The target is an EVE domain-containing protein from Acidobacteriota.

Target sequence: MNHWLVKEEPEKYPFDEFKKDKKTTWSKVKNYQARNNMREMKRGDMVLYYHSGKERQIVGLAKVTKGGYPSPEDDTWTWVDLSAGKKLKNPVTLKEIKALKMFSDFQLVTHSRLSVVPVKKKHFDKILAMAEKG

Starting minibinder sequence: QEPTEAQLDALDLSWQILVDAEEAEGQEGGEQRMRQALERVRRILREAFPDGGLYYTYFYYYAYLFRR

The two are predicted to dock like this:
């Protein structure tokens, strides 16, 4: 089981809308590094949903229901199917993440333009703990 | 050590049971429904993962994700 983070603009597709839809196909990624990360996603992997733009915070969980597959529109690109999960009670901001040394190698911090990034298990677990204010 | 398709189906079912219970938790009876959902997921995953190590890994990870 691997862990990922996907970025989306809240004004285009907020997590609340994804949660109403229950499922979505992540089909608009046109960046080679992000595509290569999506090709590594497998059914059962966990996903953090990140609101980019002005919000800059992790707001919810999702699960990969279909791992990376060629876009039927153009097989240069890769699609992934996601199921919406829990909305975080306390969103975790990029500012809070940057304040902790343990995240210095986390690609949300080091690769600000990369819209699909891998998440180490230790980072995923810490983010969930921060979301609980535990 | 990759899960079988049947095991992945059990994980998908378990995920959806927990998501549905979490969405209802703010309503009357929500805590009882979450407890019932966790017990149902325990049975589903125990059956799908008869190897105790993988059962414990998946059950407790899902319980952790949906804990209060």
């Amino acid at each position: 089981m691997n862990h990922w983070l996907v970025k989306e603009e809240p004004e285009k597709y907020p997590f609340d809308e994804f949660k109403k839809d229950k499922k979505t196909t992540w089909s608009k990624v046109k960046n080679y590094q992000a595509r290569n990360n999506m090709r590594e996603m497998k059914r059962g992997d966990m996903v953090l949903y990140y609101h980019s733009g002005k919000e800059r915070q992790i707001v919810g969980l999702a699960k990969v229901t279909k791992g990376g597959y060629p876009s039927p529109e153009d097989d240069t690109w890769t699609w992934v199917d996601l199921s919406a999960g829990k909305k975080l009670k306390n969103p975790v901001t990029l500012k809070e993440i940057k304040a902790l040394k343990m995240f210095s190698d986390f690609q949300l911090v080091t690769h600000s333009r990369l819209s699909v990034v891998p998440v180490k298990k230790k980072h995923f677990d810490k983010i969930l703990a921060m979301a609980e204010k535990g | 050590q990759e899960p079988t398709e049947a095991q992945l189906d059990a994980l998908d079912l378990s995920w959806q049971i927990l998501v549905d219970a979490e969405e209802a938790e703010g309503q009357e009876g929500g805590e009882q429904r979450m407890r019932q959902a966790l017990e149902r997921v325990r049975r589903i995953l125990r059956e799908a993962f008869p190897d105790g190590g993988l059962y414990y890994t998946y059950f407790y990870y899902y319980a952790y994700l949906f804990r209060r």

All structures and binding effects described here were predicted by computation, and none was measured.

## Step 1: D12S+Q16L

Binder D12 formed salt bridges with target R43 and K63, while binder Q16 grazed target S83. The complex bearing D12S+Q16L was predicted to be far looser than with the starting design, which remained the running best.

S12 hydrogen-bonded to the same residues, L16 had no lasting contact, and binder E23 and L65 lost their hold on target K19 and F124. A neutral hydroxyl was probably a poor substitute for a carboxylate between positive side chains, although Q16L may have shared the cost.

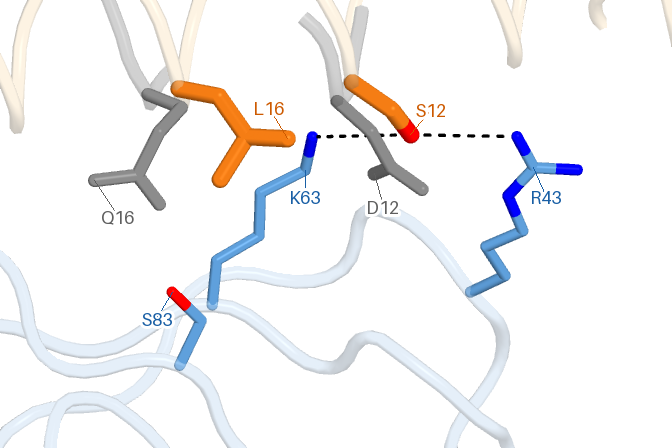
Close-up of D12S+Q16L near target R43, K63 and S83, with old side chains gray, new ones orange and target residues blue. These views use one predicted model apiece and draw its polar contacts as dashes; the discussion ignores those that don't recur across predictions.

## Step 2: L8I+W15F+Y62F

Binder L8 lay against target R43 and hydrogen-bonded to it through the backbone. Binder W15 packed against target M46, A62, K63 and G85 and hydrogen-bonded to S83, while binder Y62 brushed target M46 and K63. Together, these mutations sharply lowered predicted affinity and were dropped.

The variant could not be placed reliably on the target. W15F was a plausible cause, since phenylalanine is smaller than tryptophan and lacks its hydrogen-bonding NH, but it was never tried alone.

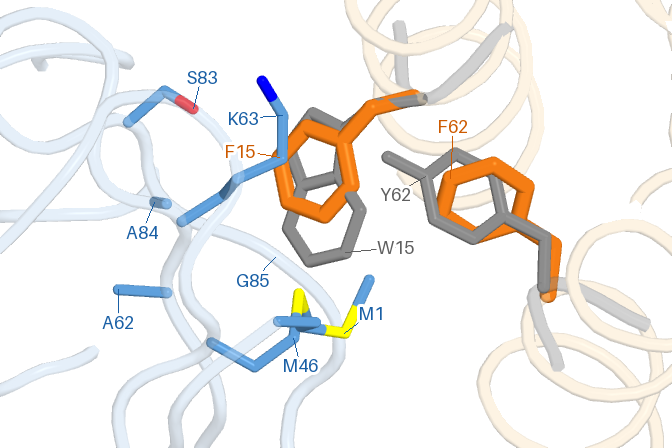
Close-up of W15F+Y62F with target M46, A62, K63, S83 and G85.

## Step 3: L65Y+R67Y

Binder L65, in helix 3, rested on target F124, and binder R67 made a backbone hydrogen bond to target K86. L65Y+R67Y was expected to leave binding about as it was, so the running best stood.

The pose shifted, leaving Y65 skimming target K86 and E132 and Y67 without a partner. Binder E23 lost its salt bridge, but binder F66 picked up a backbone bond to target K86, and binder W15 and Y61 gained packing. Gains and losses may have cancelled.

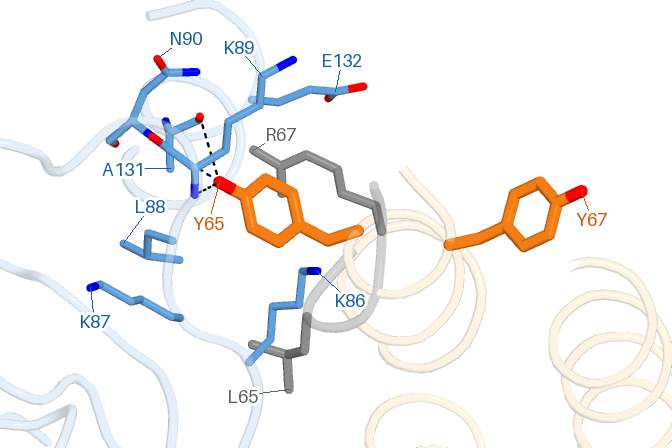
Close-up of L65Y+R67Y near target K86 and E132, with the old binder laid onto the new pose.

## Step 4: D9E+Y58V

Binder D9 formed a salt bridge with target R43, and binder Y58 packed against target M1. The D9E+Y58V variant showed reduced predicted binding and was set aside.

Both new residues only grazed those partners, and the binder's contacts with target K19 and F124 disappeared. Glutamate kept the charge but not the bridge, suggesting that side-chain length mattered, though the smaller valine could also have hurt.

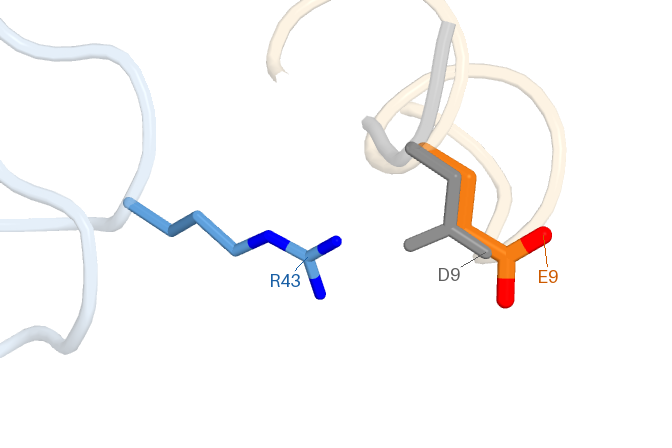
Close-up of D9E with target R43.

## Step 5: L8F+E22H

Binder L8 packed on target R43, with a backbone hydrogen bond, while binder E22 paired with target K19 and leaned on K86. L8F+E22H made the binder bind better in the model, and this became the running best.

F8 and H22 kept the packing but gave up those polar links. Binder W15 gained a hydrogen bond to the backbone of target A84, and binder R68 a salt bridge with target E132. Flat rings may have suited the long arginine and lysine side chains, though neither mutation could be credited alone.

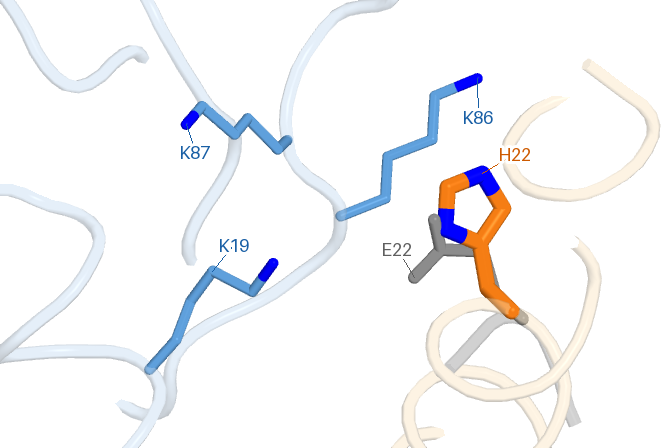
Close-up of E22H with target K19, K86 and K87.

## Step 6: Q16Y+L65I

Binder Q16 now brushed target K22, and binder L65 packed on target M46 and made a backbone bond to K86. Bearing Q16Y+L65I, the binder was predicted to bind far less strongly, and the pair was discarded.

The pose moved, I65 lost contact and Y16 merely skimmed target T65 and S83. The contacts gained in step 5 also vanished. Isoleucine branches next to the backbone and may have fitted less well than leucine, or the bulky Y16 may have displaced helix 1.

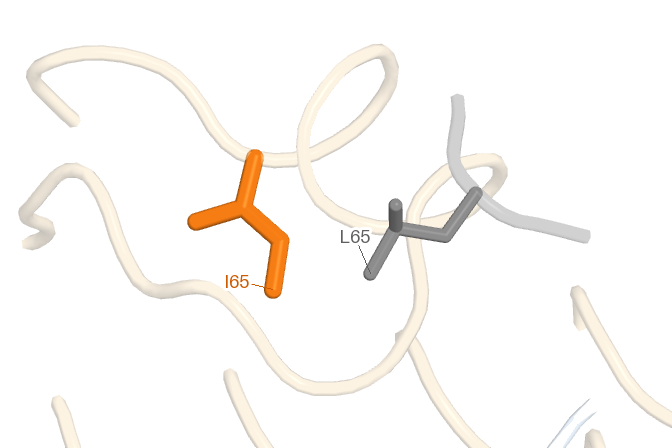
Close-up of L65I, with the old binder laid onto the new pose and no target residue near enough to draw.

## Step 7: D9S+Q16N

Binder D9 bridged to target R43, while binder Q16 was only marginally in contact. The complex with D9S+Q16N was computed to be looser than with the running best, which was retained.

S9 barely reached target R43, and N16 held nothing. Binder Y64 gained packing on target L128, but binder R68 let go of target E132. As in step 4, the missing salt bridge at position 9 was a likely contributor.

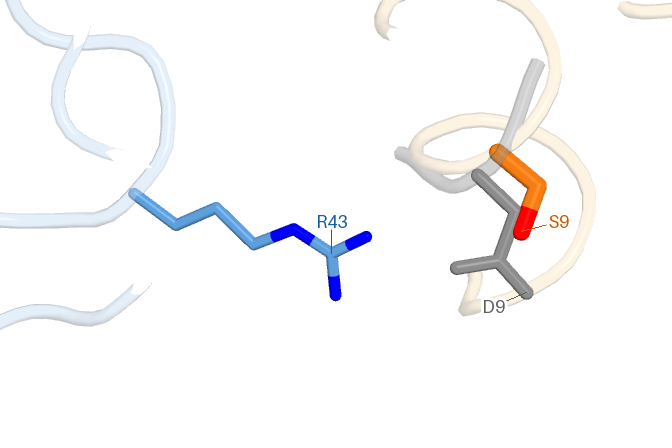
Close-up of D9S with target R43.

## Step 8: E23D+L54I+Y56E

Binder E23 packed against target K19 and formed a salt bridge with it, while binder L54 and Y56 had no stable target contact. These mutations raised predicted affinity and joined L8F+E22H in the running best.

D23 kept the bridge, and I54 and E56 stayed off the interface. Binder R67 took over the salt bridge to target E132 from binder R68, which now sat near the like-charged target K89. These contacts did not clearly explain the gain.

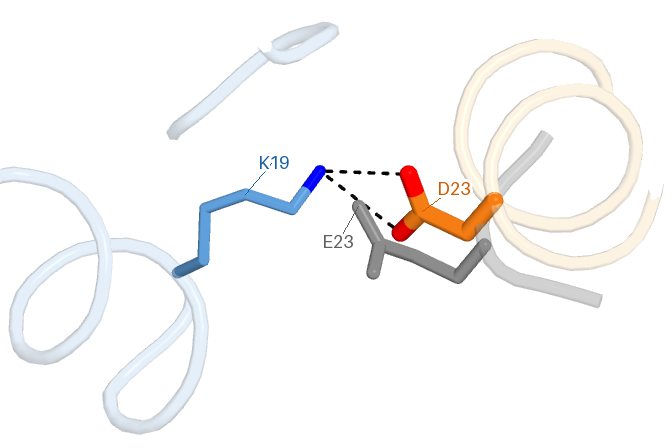
Close-up of E23D with target K19.

## Step 9: D9G+Y58F

Binder D9 still paired with target R43, and binder Y58 lightly touched target M1. D9G+Y58F was expected to weaken binding and was not kept.

F58 behaved much like tyrosine, whereas G9 lost the salt bridge, and binder R68 lost its backbone bond to target K86. Glycine also tends to destabilize helices. Every replacement of D9 had broken the bridge, pointing to a preference for aspartate, although each came with another mutation.

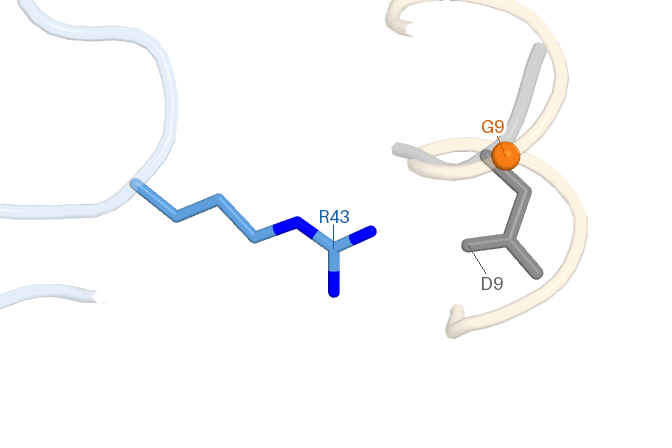
Close-up of D9G with target R43.

## Step 10: Y64F+L65Y

Binder Y64 packed on target L128, and binder L65 on target M46 and F124, with a backbone bond to K86. The Y64F+L65Y variant showed greatly reduced binding in the prediction, leaving the running best in place.

Y65 kept leucine's contacts and added packing on target L128 and a hydrogen bond to D125, which F64 only grazed. However, binder R67 and R68 lost their bonds to target E132 and K86. Since L65Y had been tolerated in step 3, the cost probably arose from Y64F or from the combination in this background.

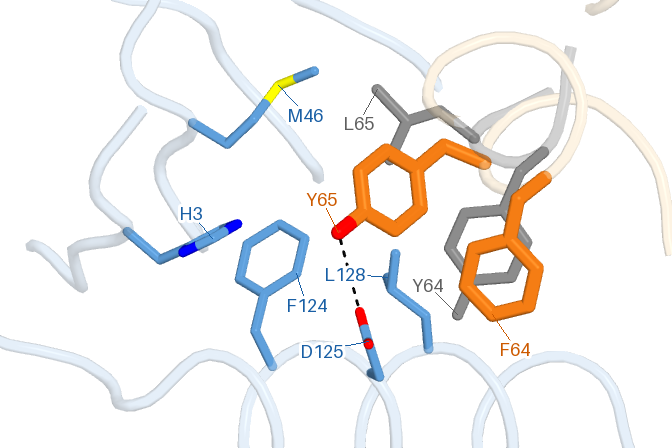
Close-up of Y64F+L65Y with target M46, F124, D125 and L128.

## Step 11: A24Q+T57A+Y61L

Binder A24 and T57 had no regular target partners, while binder Y61 packed on target M1 and M46 and hydrogen-bonded to H3. In the model, A24Q+T57A+Y61L made the binder bind about the same, and it was not adopted.

Q24 and A57 remained uninvolved, L61 kept only target M1, and binder R68 lost its backbone bond. The tyrosine's hydrogen bond therefore seemed dispensable.

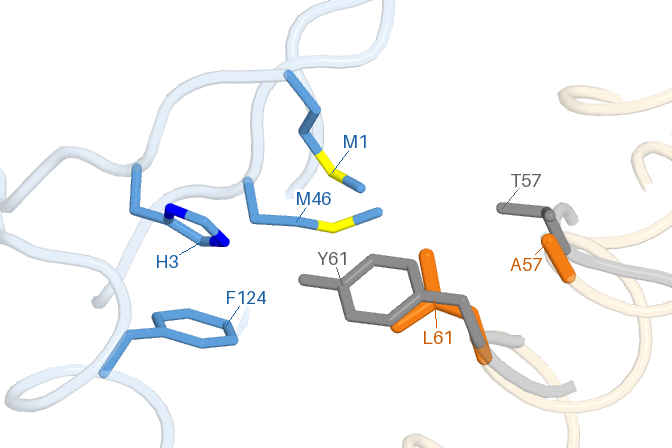
Close-up of T57A+Y61L with target M1, H3, M46 and F124.

## Step 12: F8L+D23E+I54L

Binder F8 packed on target R43, binder D23 paired with target K19, and binder I54 lay off the interface. With all three returned to their starting identities, the binder was predicted to bind less strongly, so the reversions were dropped.

Their direct contacts were unchanged in kind, but binder R67 lost its bridge to target E132. At least one of F8, D23 and I54 apparently helped, perhaps by subtly seating the binder.

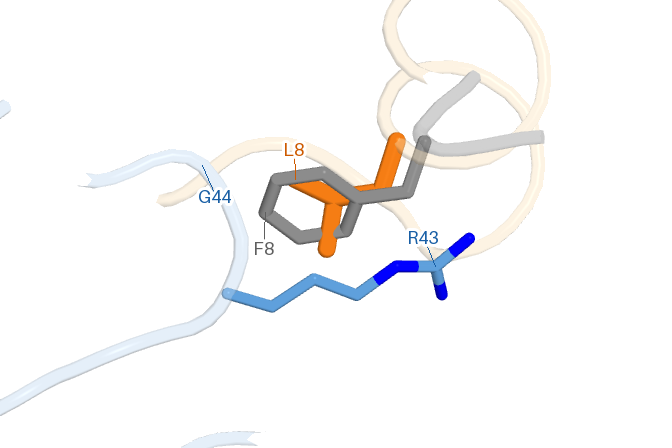
Close-up of F8L with target R43 and G44.

## Step 13: A24Q+Y55A+Y61L

Binder A24 and Y55 made no persistent target contact, while binder Y61 engaged target M1, H3 and M46. The complex with A24Q+Y55A+Y61L was predicted to be about as tight as with the running best, which stayed.

L61 again kept only target M1, and Q24 and A55 had no partners. Binder R67 lost its salt bridge but took over the backbone bond to target K86 from binder R68. Leucine again seemed sufficient at 61, and the bridge to target E132 was evidently not essential.

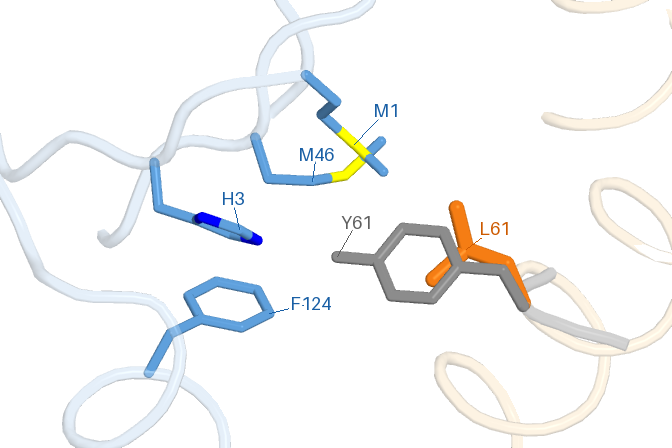
Close-up of Y61L with target M1, H3, M46 and F124.

## Step 14: E5L+R68L

Binder E5 formed a salt bridge with target R43. Binder R68 packed on target E132 and made a backbone bond to K86, close to K89. E5L+R68L greatly lowered computed affinity and was discarded.

L5 barely met target R43, L68 disengaged, and binder R67 lost its bridge. Replacing charged residues with leucine probably loosened both ends of the binder, outweighing any relief of repulsion from target K89.

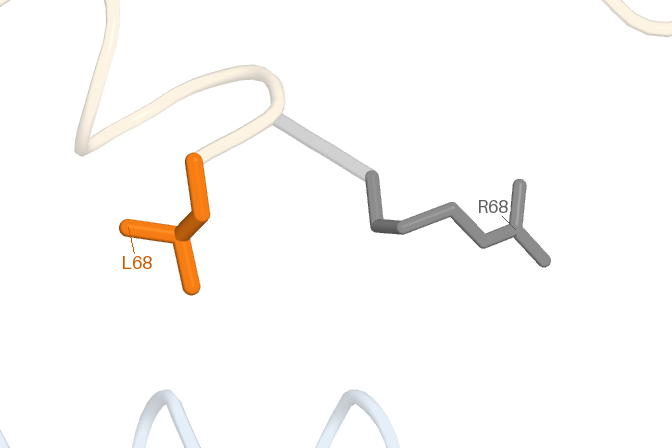
Close-up of R68L, with the old binder laid onto the new pose and no target residue near enough to draw.

## Step 15: E5V+D12N+F66R

Binder E5 bridged to target R43, binder D12 to target R43 and K63, and binder F66 packed on target K86. E5V+D12N+F66R was expected to weaken binding severely and was not carried forward.

No reliable pose emerged. The mutations removed acids facing a basic patch and put a positive charge where a ring had met lysine, so poor charge matching was a likely reason.

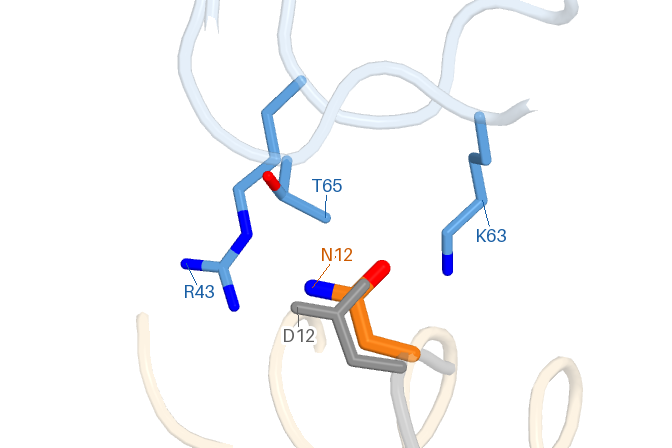
Close-up of D12N near target R43, K63 and T65, with the variant laid onto the earlier design's pose.

## Step 16: H22Y+Y61G

Binder H22 lay against target K86, and binder Y61 contacted target M1, H3 and M46. The H22Y+Y61G variant showed reduced modelled binding, and the running best was unchanged.

Y22 kept the packing, but G61 lost contact. Binder E5 and R67 lost their salt bridges, and binder W15 its packing on target A84. Given that leucine had been tolerated, position 61 probably needed some hydrophobic bulk, though H22Y may have contributed.

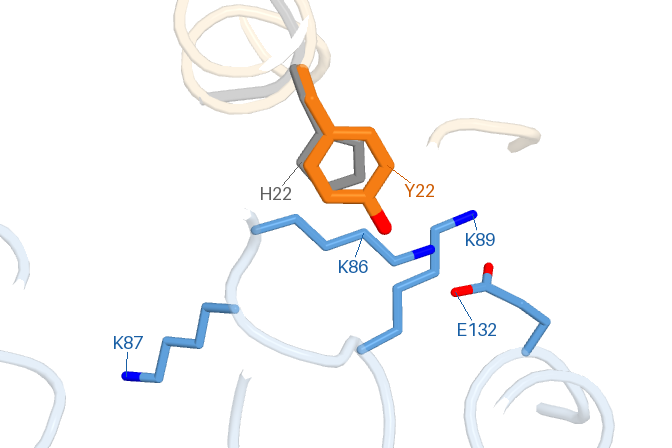
Close-up of H22Y with target K86, K87, K89 and E132.

## What this target wants from a binder

The overall best came from step 8. It carried L8F+E22H+E23D+L54I+Y56E and was predicted to bind far better than the start, in a confidently modelled pose.

Final sequence: QEPTEAQFDALDLSWQILVDAHDAEGQEGGEQRMRQALERVRRILREAFPDGGIYETYFYYYAYLFRR

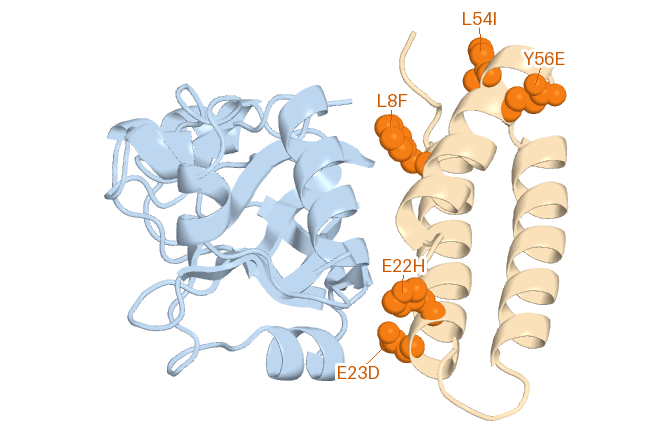
The final complex, with the target pale blue, the binder pale orange and side chains that differ from the start as orange spheres.

In binder helix 1, the predictions favored the acids E5, D9 and D12 facing target R43, with D12 also reaching K63, and D23 facing target K19. They favored retaining W15 against target M46, A62, K63 and S83 to G85. The preferred design also placed the rings of F8 and H22 on target R43 and K86.

In binder helix 3, they favored hydrophobic side chains: tyrosine or leucine at 61 against target M1, Y64 against target L128, L65 against target M46 and F124, and F66 against target K86. The binder's terminal R67 and R68 suited target E132, although their exact bonds varied.

The predictions disfavored neutralizing the acids around target R43, lengthening binder D9, shrinking W15, leaving position 61 without a side chain, and putting isoleucine at 65, arginine at 66 or leucine at 68. Because mutations always came in groups, each of these preferences remained an inference.